# Reading an antibody interface with a SnoaL-like protein

The target is a SnoaL-like domain-containing protein: MIKREKAIQNYIDGYNQFDIDKMVSDFEEAIIFENIQGGETNMSLTGLTSFKQQAEQAKAYFSSRTQSITSFKHFENETEIEINYFAVLGIDFPNGLKKGQELNLKGKSIFEFSGDKISKLTDIS

The starting binder is an antibody Fv: VH: QVQLVQSGAEVKKPGASVKVSCKASGYNFLDGYINWMRQAPGQGLEWMGWILVDKGVTTYADKFQGRVTFTLDTSISTAYMELSRLRSDDTAVYYCARYPKLEDAYVVAYWGQGTLVTVSS VL: DVVMTQSPLSLPVTLGQPASISCRSSQSPSNPLNKPSYHWYLQKPGQSPQLLIYLTSNRFSGVPDRFSGSGSGTDFTLKISRVEAEDVGVYYCMQTRPLSSTFGQGTKLEIK

A model of the two together, with the target as the first chain:
Amino acid sequence: MIKREKAIQNYIDGYNQFDIDKMVSDFEEAIIFENIQGGETNMSLTGLTSFKQQAEQAKAYFSSRTQSITSFKHFENETEIEINYFAVLGIDFPNGLKKGQELNLKGKSIFEFSGDKISKLTDIS
Amino acid sequence: QVQLVQSGAEVKKPGASVKVSCKASGYNFLDGYINWMRQAPGQGLEWMGWILVDKGVTTYADKFQGRVTFTLDTSISTAYMELSRLRSDDTAVYYCARYPKLEDAYVVAYWGQGTLVTVSS
Amino acid sequence: DVVMTQSPLSLPVTLGQPASISCRSSQSPSNPLNKPSYHWYLQKPGQSPQLLIYLTSNRFSGVPDRFSGSGSGTDFTLKISRVEAEDVGVYYCMQTRPLSSTFGQGTKLEIK
């Protein structure tokens, strides 16, 4: 459990630092990433290469971003976290959100483990 | 006047790739987004994604992730959509559309004429 | 993905009579990062789609004032106060979020 929390915190620190290599340092090569919004999966990536490519592109969406973990919930092969999310937008978005706008959100992420490595990450909002 | 002129119809075999061009005029090409949509024969509209022109930042609909690539040649005000590993169900009219800012939001407002891509064995 | 559900899918209307098309989003617009916007398009036979209504209720330039849009939450409506022959075609609602857009299935409007 302490090892899981450390791996998850390392991922979050990498995210906050825009450091993609740090984000994926505990990922399995065959990592599965899913993003779920409103109960529907709107993004699914398989493999470390695909995840890193998307993560690199996503850096441009923000001039700063910070996830803060508010709770851990551990299960047999997975850990759920709740997060507070603060961001400053780096571009205009199609829905009228503007470059420089601040956002404050709550979210949830589920980390599945195979041994000490993360095998699946699911972001839920 | 805003115009988006697309490349001509194409016929492709399964497994091939297609690259559709969309030449823009009548506005500052670096201002805003180009969206791509498609419409299979007798079917509704399907959004494929956007590219933010000045930064080259892209977003692809999940269905097309891994098969579609949006690119630009800003020196000739042209956007491109490339779809790989074509299947027969990729037969559709492909549209580009300009995504101008209206009332503090970006709205798909100006459409190209469409490009028919037929995929047949 | 957000599903946009249109009703009806087929809409035969007598000339000069009103018409109404409904659209419902499968997701609630509660998240500021993922705030949706909603738009209506008409695709006339053999043509590219054209924007009618943007941001729920704004008529796009050149759109006659017999077209109006309204809605809140997950439910949106396009109304035509008096249908004209030139209004024939397929009507689509569209939602736009920062990283995702979807169209409704379309409503085919015909003169009966």

The site includes a target loop running from I91 to K99, a helix bearing Q57 and Y61, and strands carrying M43, L103 and L105. Target residues have no prefix, while H: and L: mark the binder's heavy and light chains, each numbered sequentially rather than by an antibody scheme. All structures and binding outcomes here are computed predictions, untested at the bench.

## 1. Two heavy-chain rings and CDR-L1

What happens when the starting design takes H:W50->V, H:Y99->D, L:N31->Y and L:P32->K?

Prediction: The mutant ranks far worse and cannot be placed reliably on the target. H:W50 and H:Y99 both lie against P94 in the starting design. Aromatic rings make good partners for proline, so losing them is a plausible cause, although the light-chain mutations may share the blame.

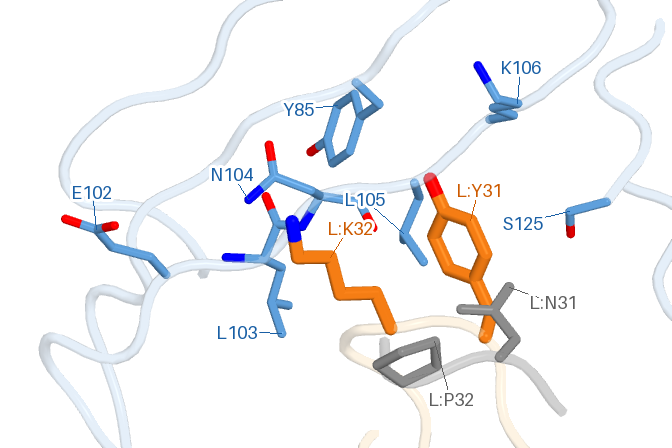
L:N31->Y and L:P32->K are laid onto the earlier pose near L103, L105 and S125, with old side chains gray, new ones orange and target residues blue. Each close-up shows one of several predicted models, with close polar atoms joined by dashes; the discussion ignores those that don't recur across predictions.

## 2. H:Y106 and CDR-L1

How does the starting design respond to H:Y106->F, L:L33->P, L:N34->Q and L:K35->Y?

Prediction: Predicted affinity is far lower, and no trustworthy pose emerges. Phenylalanine lacks the hydroxyl with which H:Y106 hydrogen-bonds to D92. The original light-chain residues contact Q37, N95, L103 and L105, and proline could distort their loop. These possible costs cannot be separated.

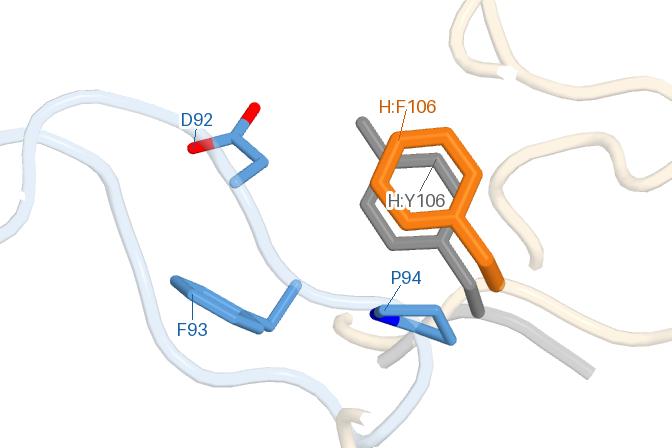
H:Y106->F is shown beside D92, F93 and P94.

## 3. Light-chain position 33

What does L:L33->F do alone?

Prediction: It ranks better and becomes the best design so far. Leucine touches L103 and L105, whereas phenylalanine settles against L89, F93, L97 and L103, with its backbone hydrogen-bonded to N95. The larger nonpolar side chain appears to engage this hydrophobic patch more fully.

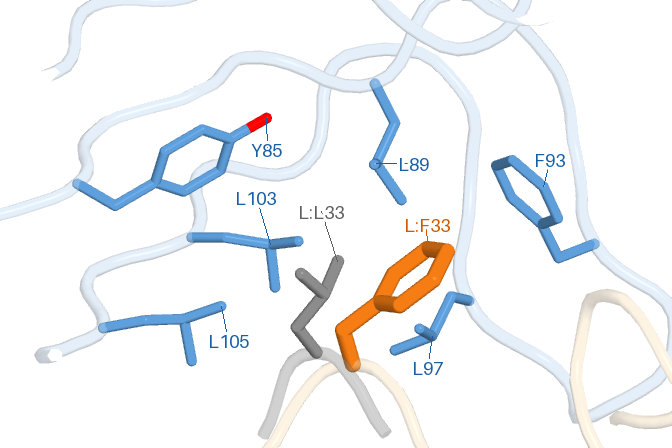
L:L33->F appears among L89, F93, L97, L103 and L105.

## 4. Heavy-chain position 57

What follows from a larger side chain in CDR-H2, H:V57->W?

Prediction: This mutant is far inferior by the score. Valine rests on A60 and Y61; tryptophan meets Q57 and A60 instead. H:L52 loses I91 and H:T58 loses its hydrogen bond to Q57. The bulky ring probably shifts the binder, at a cost that new contacts, including a salt bridge from H:K101 to D92, do not repay.

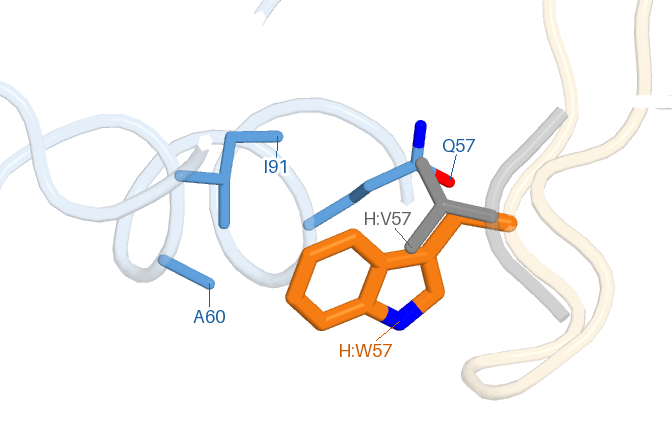
H:V57->W is shown near Q57, A60 and I91, with the old binder laid onto the new pose.

## 5. Heavy-chain position 105

Does H:A105->T, in CDR-H3, change the ranking?

Prediction: It ranks about the same, so alanine stays. Alanine only grazes P94, N95 and G96, while threonine presses against N95. That gain may be offset elsewhere, as H:T58 loses its hydrogen bond to Q57 and L:Q27 its contact with E40.

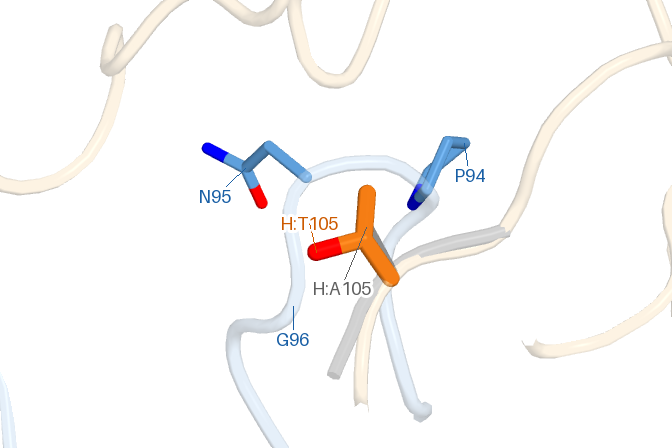
H:A105->T sits beside P94, N95 and G96.

## 6. Around target P94

How do H:Y33->L, H:Y99->M and L:S37->N fare together?

Prediction: Predicted affinity is higher, and all three are carried forward. H:M99 preserves the tyrosine's contact with P94, and L:N37 brushes P94 and N95 where serine has no steady partner. Yet H:L33, in CDR-H1, gives up a hydrogen bond to the D92 backbone and most of its contact with P94. The contacts do not readily explain the improvement.

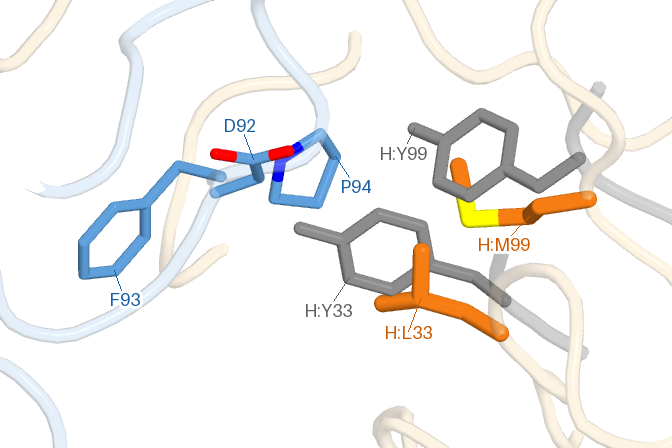
H:Y33->L and H:Y99->M are drawn with D92, F93 and P94.

## 7. Light-chain position 97

What is the effect of removing a charge from CDR-L3 with L:R97->Q?

Prediction: Predicted affinity is essentially unchanged, and arginine is kept. Arginine has no lasting target contact and glutamine only skims N42, so this side chain seems to contribute little.

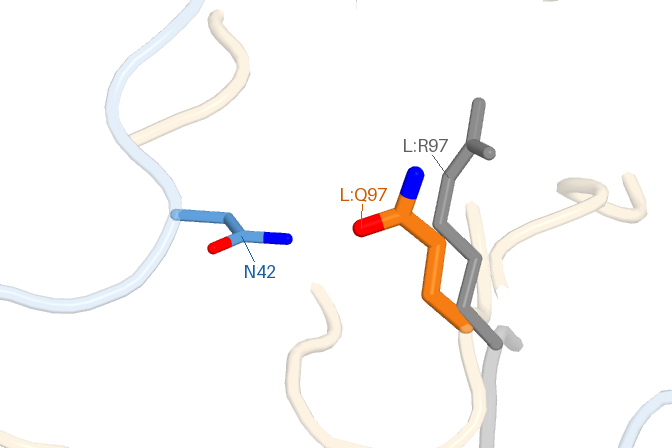
L:R97->Q is shown near N42.

## 8. CDR-H2, CDR-H3 and CDR-L1

Where does a mutant with H:T59->Q, H:D104->E, L:F33->Y and L:N37->Y rank?

Prediction: It ranks far worse than the best design so far. None of the new residues holds a steady target contact. The hydrogen bond from H:T59 to Y61 disappears, as do the hydrophobic contacts of L:F33, and L:L99 leaves Y61. A tyrosine hydroxyl may be costly to bury in the nonpolar patch, but this mutant does not isolate that effect.

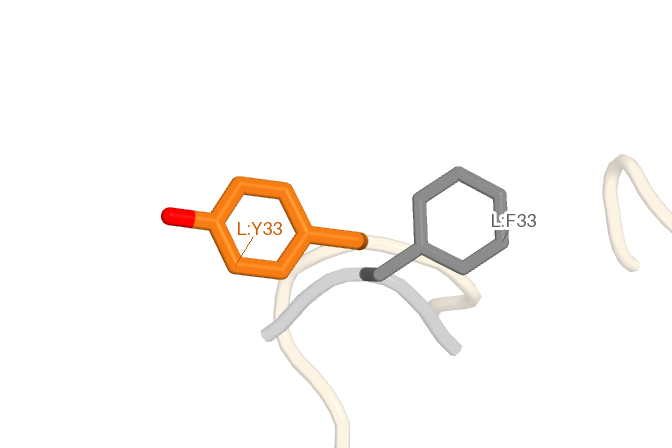
L:F33->Y is shown with the old binder laid onto the new pose and no target residue near enough to draw.

## 9. Facing the target loop

What comes of H:L33->I, H:D104->L, H:Y106->P and L:N37->D?

Prediction: The mutant is far inferior by the score, with no dependable pose. Of the replaced residues, only H:Y106 engages the target closely, lying against P94 and bonding to it backbone to backbone. Proline has no amide hydrogen to donate, which makes H:Y106->P the leading suspect.

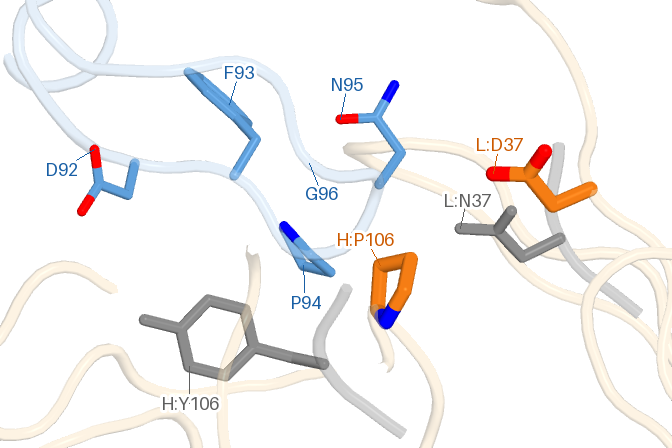
H:Y106->P and L:N37->D appear beside the target loop from D92 to G96.

## 10. Nonpolar exchanges in both chains

How does the interface take H:W50->M, H:A105->L, L:P32->M and L:L99->V?

Prediction: Predicted affinity is far lower, and the binder's placement is uncertain. The original residues touch P94, N95, L105 and Y61, respectively. Every replacement is nonpolar, which suggests that shape matters as well as hydrophobicity, though no single mutation can be blamed.

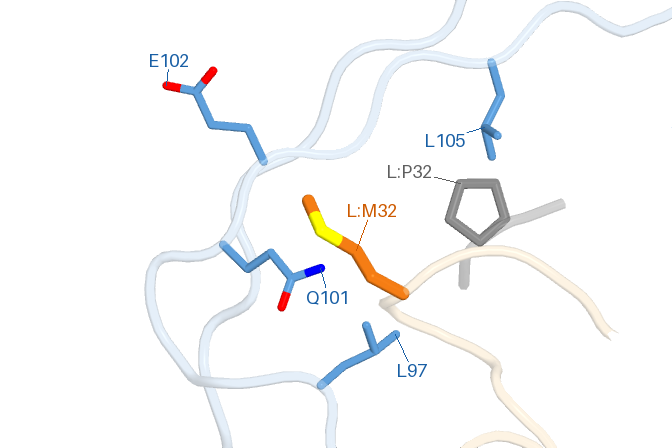
L:P32->M is laid onto the earlier pose near L97, Q101, E102 and L105.

## 11. Facing the helix and the loop

What would you expect from H:T58->L, H:M99->L, H:A105->R and L:L99->A?

Prediction: The combination ranks worse. H:L58 touches Q57 without threonine's hydrogen bonds to it, H:L99 lets go of P94, and L:A99 falls short of Y61. H:R105 adds a hydrogen bond to the N95 backbone, and salt bridges form elsewhere with D92 and K98, but these apparently fail to cover the losses.

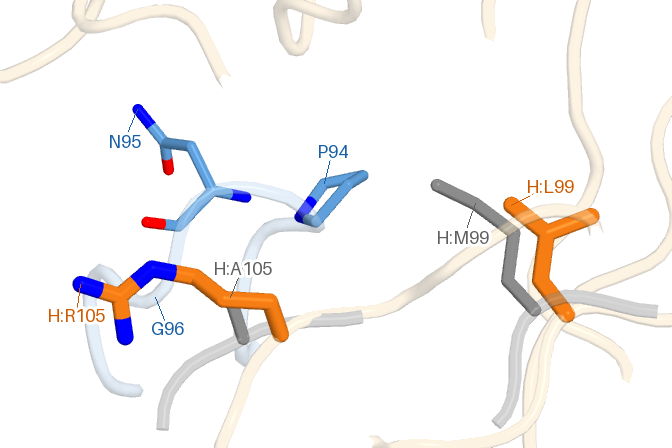
H:A105->R and H:M99->L are drawn with P94, N95 and G96.

## 12. Opposite Y61, P94 and L105

How do H:T59->M, H:Y106->R and L:N31->S compare with the best design so far?

Prediction: Predicted affinity is lower. Methionine replaces a hydrogen bond to Y61 with simple packing, and neighbouring H:T58 loses its backbone bond to Q57. Serine scarcely reaches L105, which asparagine rests against. H:R106 keeps both the backbone bond and the packing with P94, so the visible losses lie elsewhere, although arginine may still contribute.

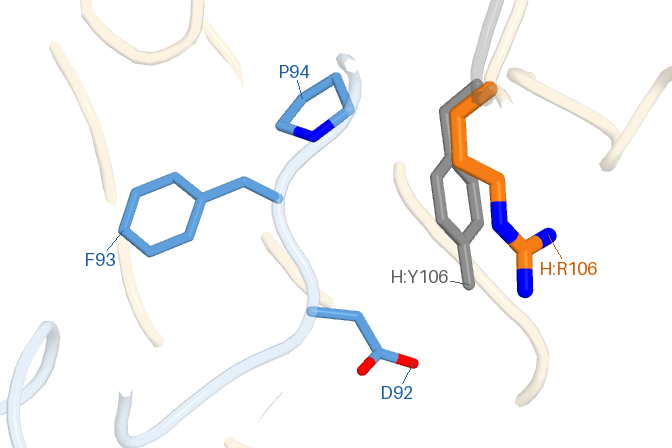
H:Y106->R is shown beside D92, F93 and P94.

## 13. Around F93 and its neighbours

What do H:L33->F, H:D104->T, L:N37->D and L:L99->I add up to?

Prediction: The mutant is about level by the score and is not adopted. H:F33 meets F93 and P94 more fully than leucine, and L:I99 adds F93 while keeping Y61. H:T104 and L:D37 stay at the fringe. Meanwhile L:F33 loses L89 and its backbone bond to N95, so gains and losses may cancel.

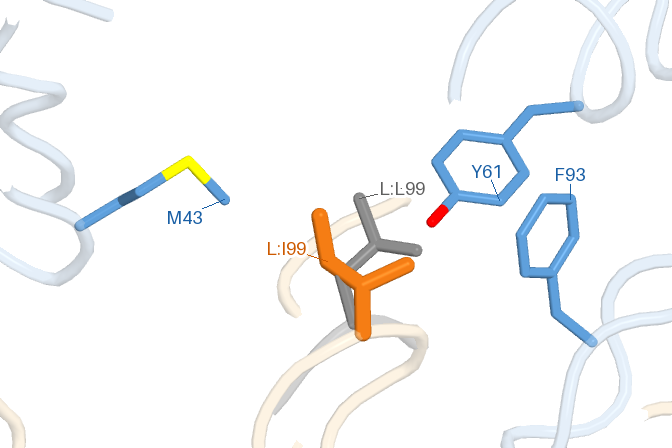
L:L99->I appears with M43, Y61 and F93.

## 14. Adjacent pairs in CDR-H2 and CDR-H3

What happens with H:T58->S, H:T59->Y, H:D104->I and H:A105->K?

Prediction: This mutant ranks far worse. Serine keeps the backbone bond to Y61 but loses Q57. Tyrosine lies against M43 and Y61 without threonine's hydrogen bond, and L:L99 parts from Y61. Contacts at the CDR-H3 positions change little, which points to disruption along the helix as the likelier cause.

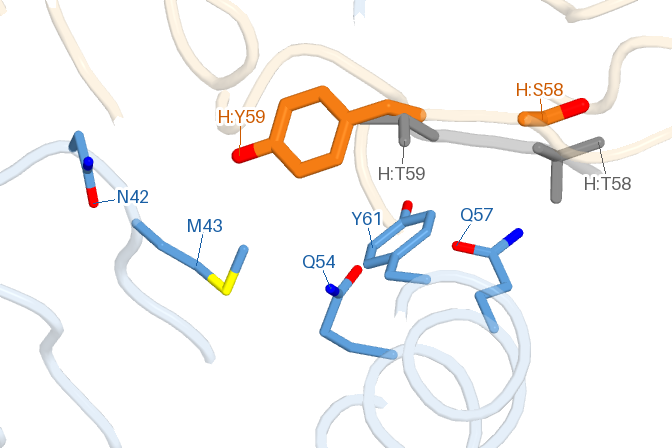
H:T59->Y and H:T58->S are drawn near M43, Q54, Q57 and Y61.

## 15. Both chains along the target loop

How does the design fare with H:L33->Y, H:A105->H, L:F33->M and L:P98->T?

Prediction: It is superior by the score, and all four mutations are kept. The restored H:Y33 again bonds to the D92 backbone and rests on P94. Unlike alanine, H:H105 bonds to the N95 backbone and lies against G96. L:M33 retains F93, L97 and L103 but gives up L89 and N95, while L:T98 keeps F93 and loses N95. Elsewhere, H:D104 pairs with K98 and L:P32 gains N95 and L97, though L:N34 loses its bond to Q37. Credit belongs to the set as a whole.

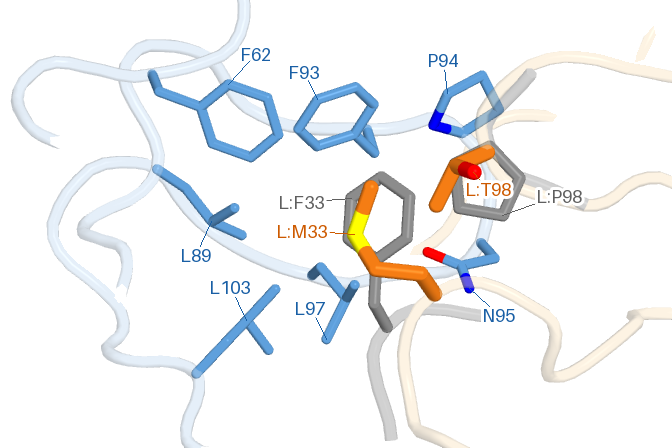
L:F33->M and L:P98->T are shown among L89, F93, N95, L97 and L103.

## What the predictions favor

Mutant 15 is the overall best and ranks far better than the start, from which it differs by H:Y99->M, H:A105->H, L:L33->M, L:S37->N and L:P98->T.

Its sequence is: VH: QVQLVQSGAEVKKPGASVKVSCKASGYNFLDGYINWMRQAPGQGLEWMGWILVDKGVTTYADKFQGRVTFTLDTSISTAYMELSRLRSDDTAVYYCARMPKLEDHYVVAYWGQGTLVTVSS VL: DVVMTQSPLSLPVTLGQPASISCRSSQSPSNPMNKPNYHWYLQKPGQSPQLLIYLTSNRFSGVPDRFSGSGSGTDFTLKISRVEAEDVGVYYCMQTRTLSSTFGQGTKLEIK

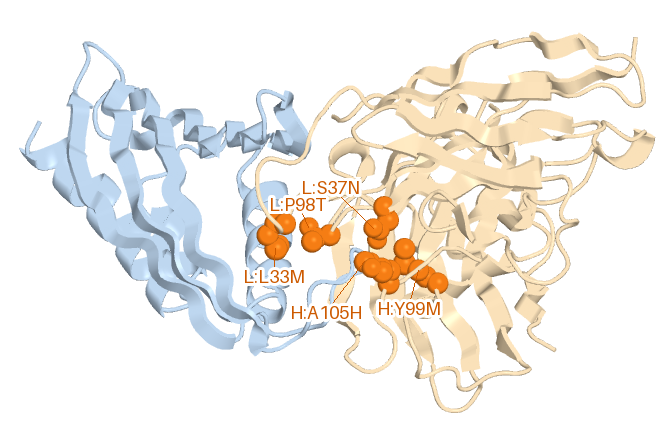
The whole final complex shows the target in pale blue and the binder in pale orange, with side chains that differ from the start as orange spheres.

At the target loop, the predictions favor surrounding P94 with aromatic H:Y33, H:W50 and H:Y106 and flexible, nonpolar H:M99. Hydrogen bonds to the loop's backbone come from residues including H:Y33, H:H105 and H:Y106. The patch around F93, L97 and L103 suits a hydrophobic side chain with reach at light-chain position 33: phenylalanine helps on its own, and methionine serves in the best combination.

Along the helix, they favor compact H:V57, hydrogen-bonding threonines at H:T58 and H:T59, and leucine or isoleucine at light-chain position 99 against Y61.

They argue most directly against tryptophan in place of H:V57. Replacing H:W50, H:T59 or H:Y106, or shortening L:L99, also accompanies lower predicted affinity, though that evidence comes only from combined mutations. New salt bridges appear in both better and worse mutants, so they look like a poor trade for close packing and established hydrogen bonds.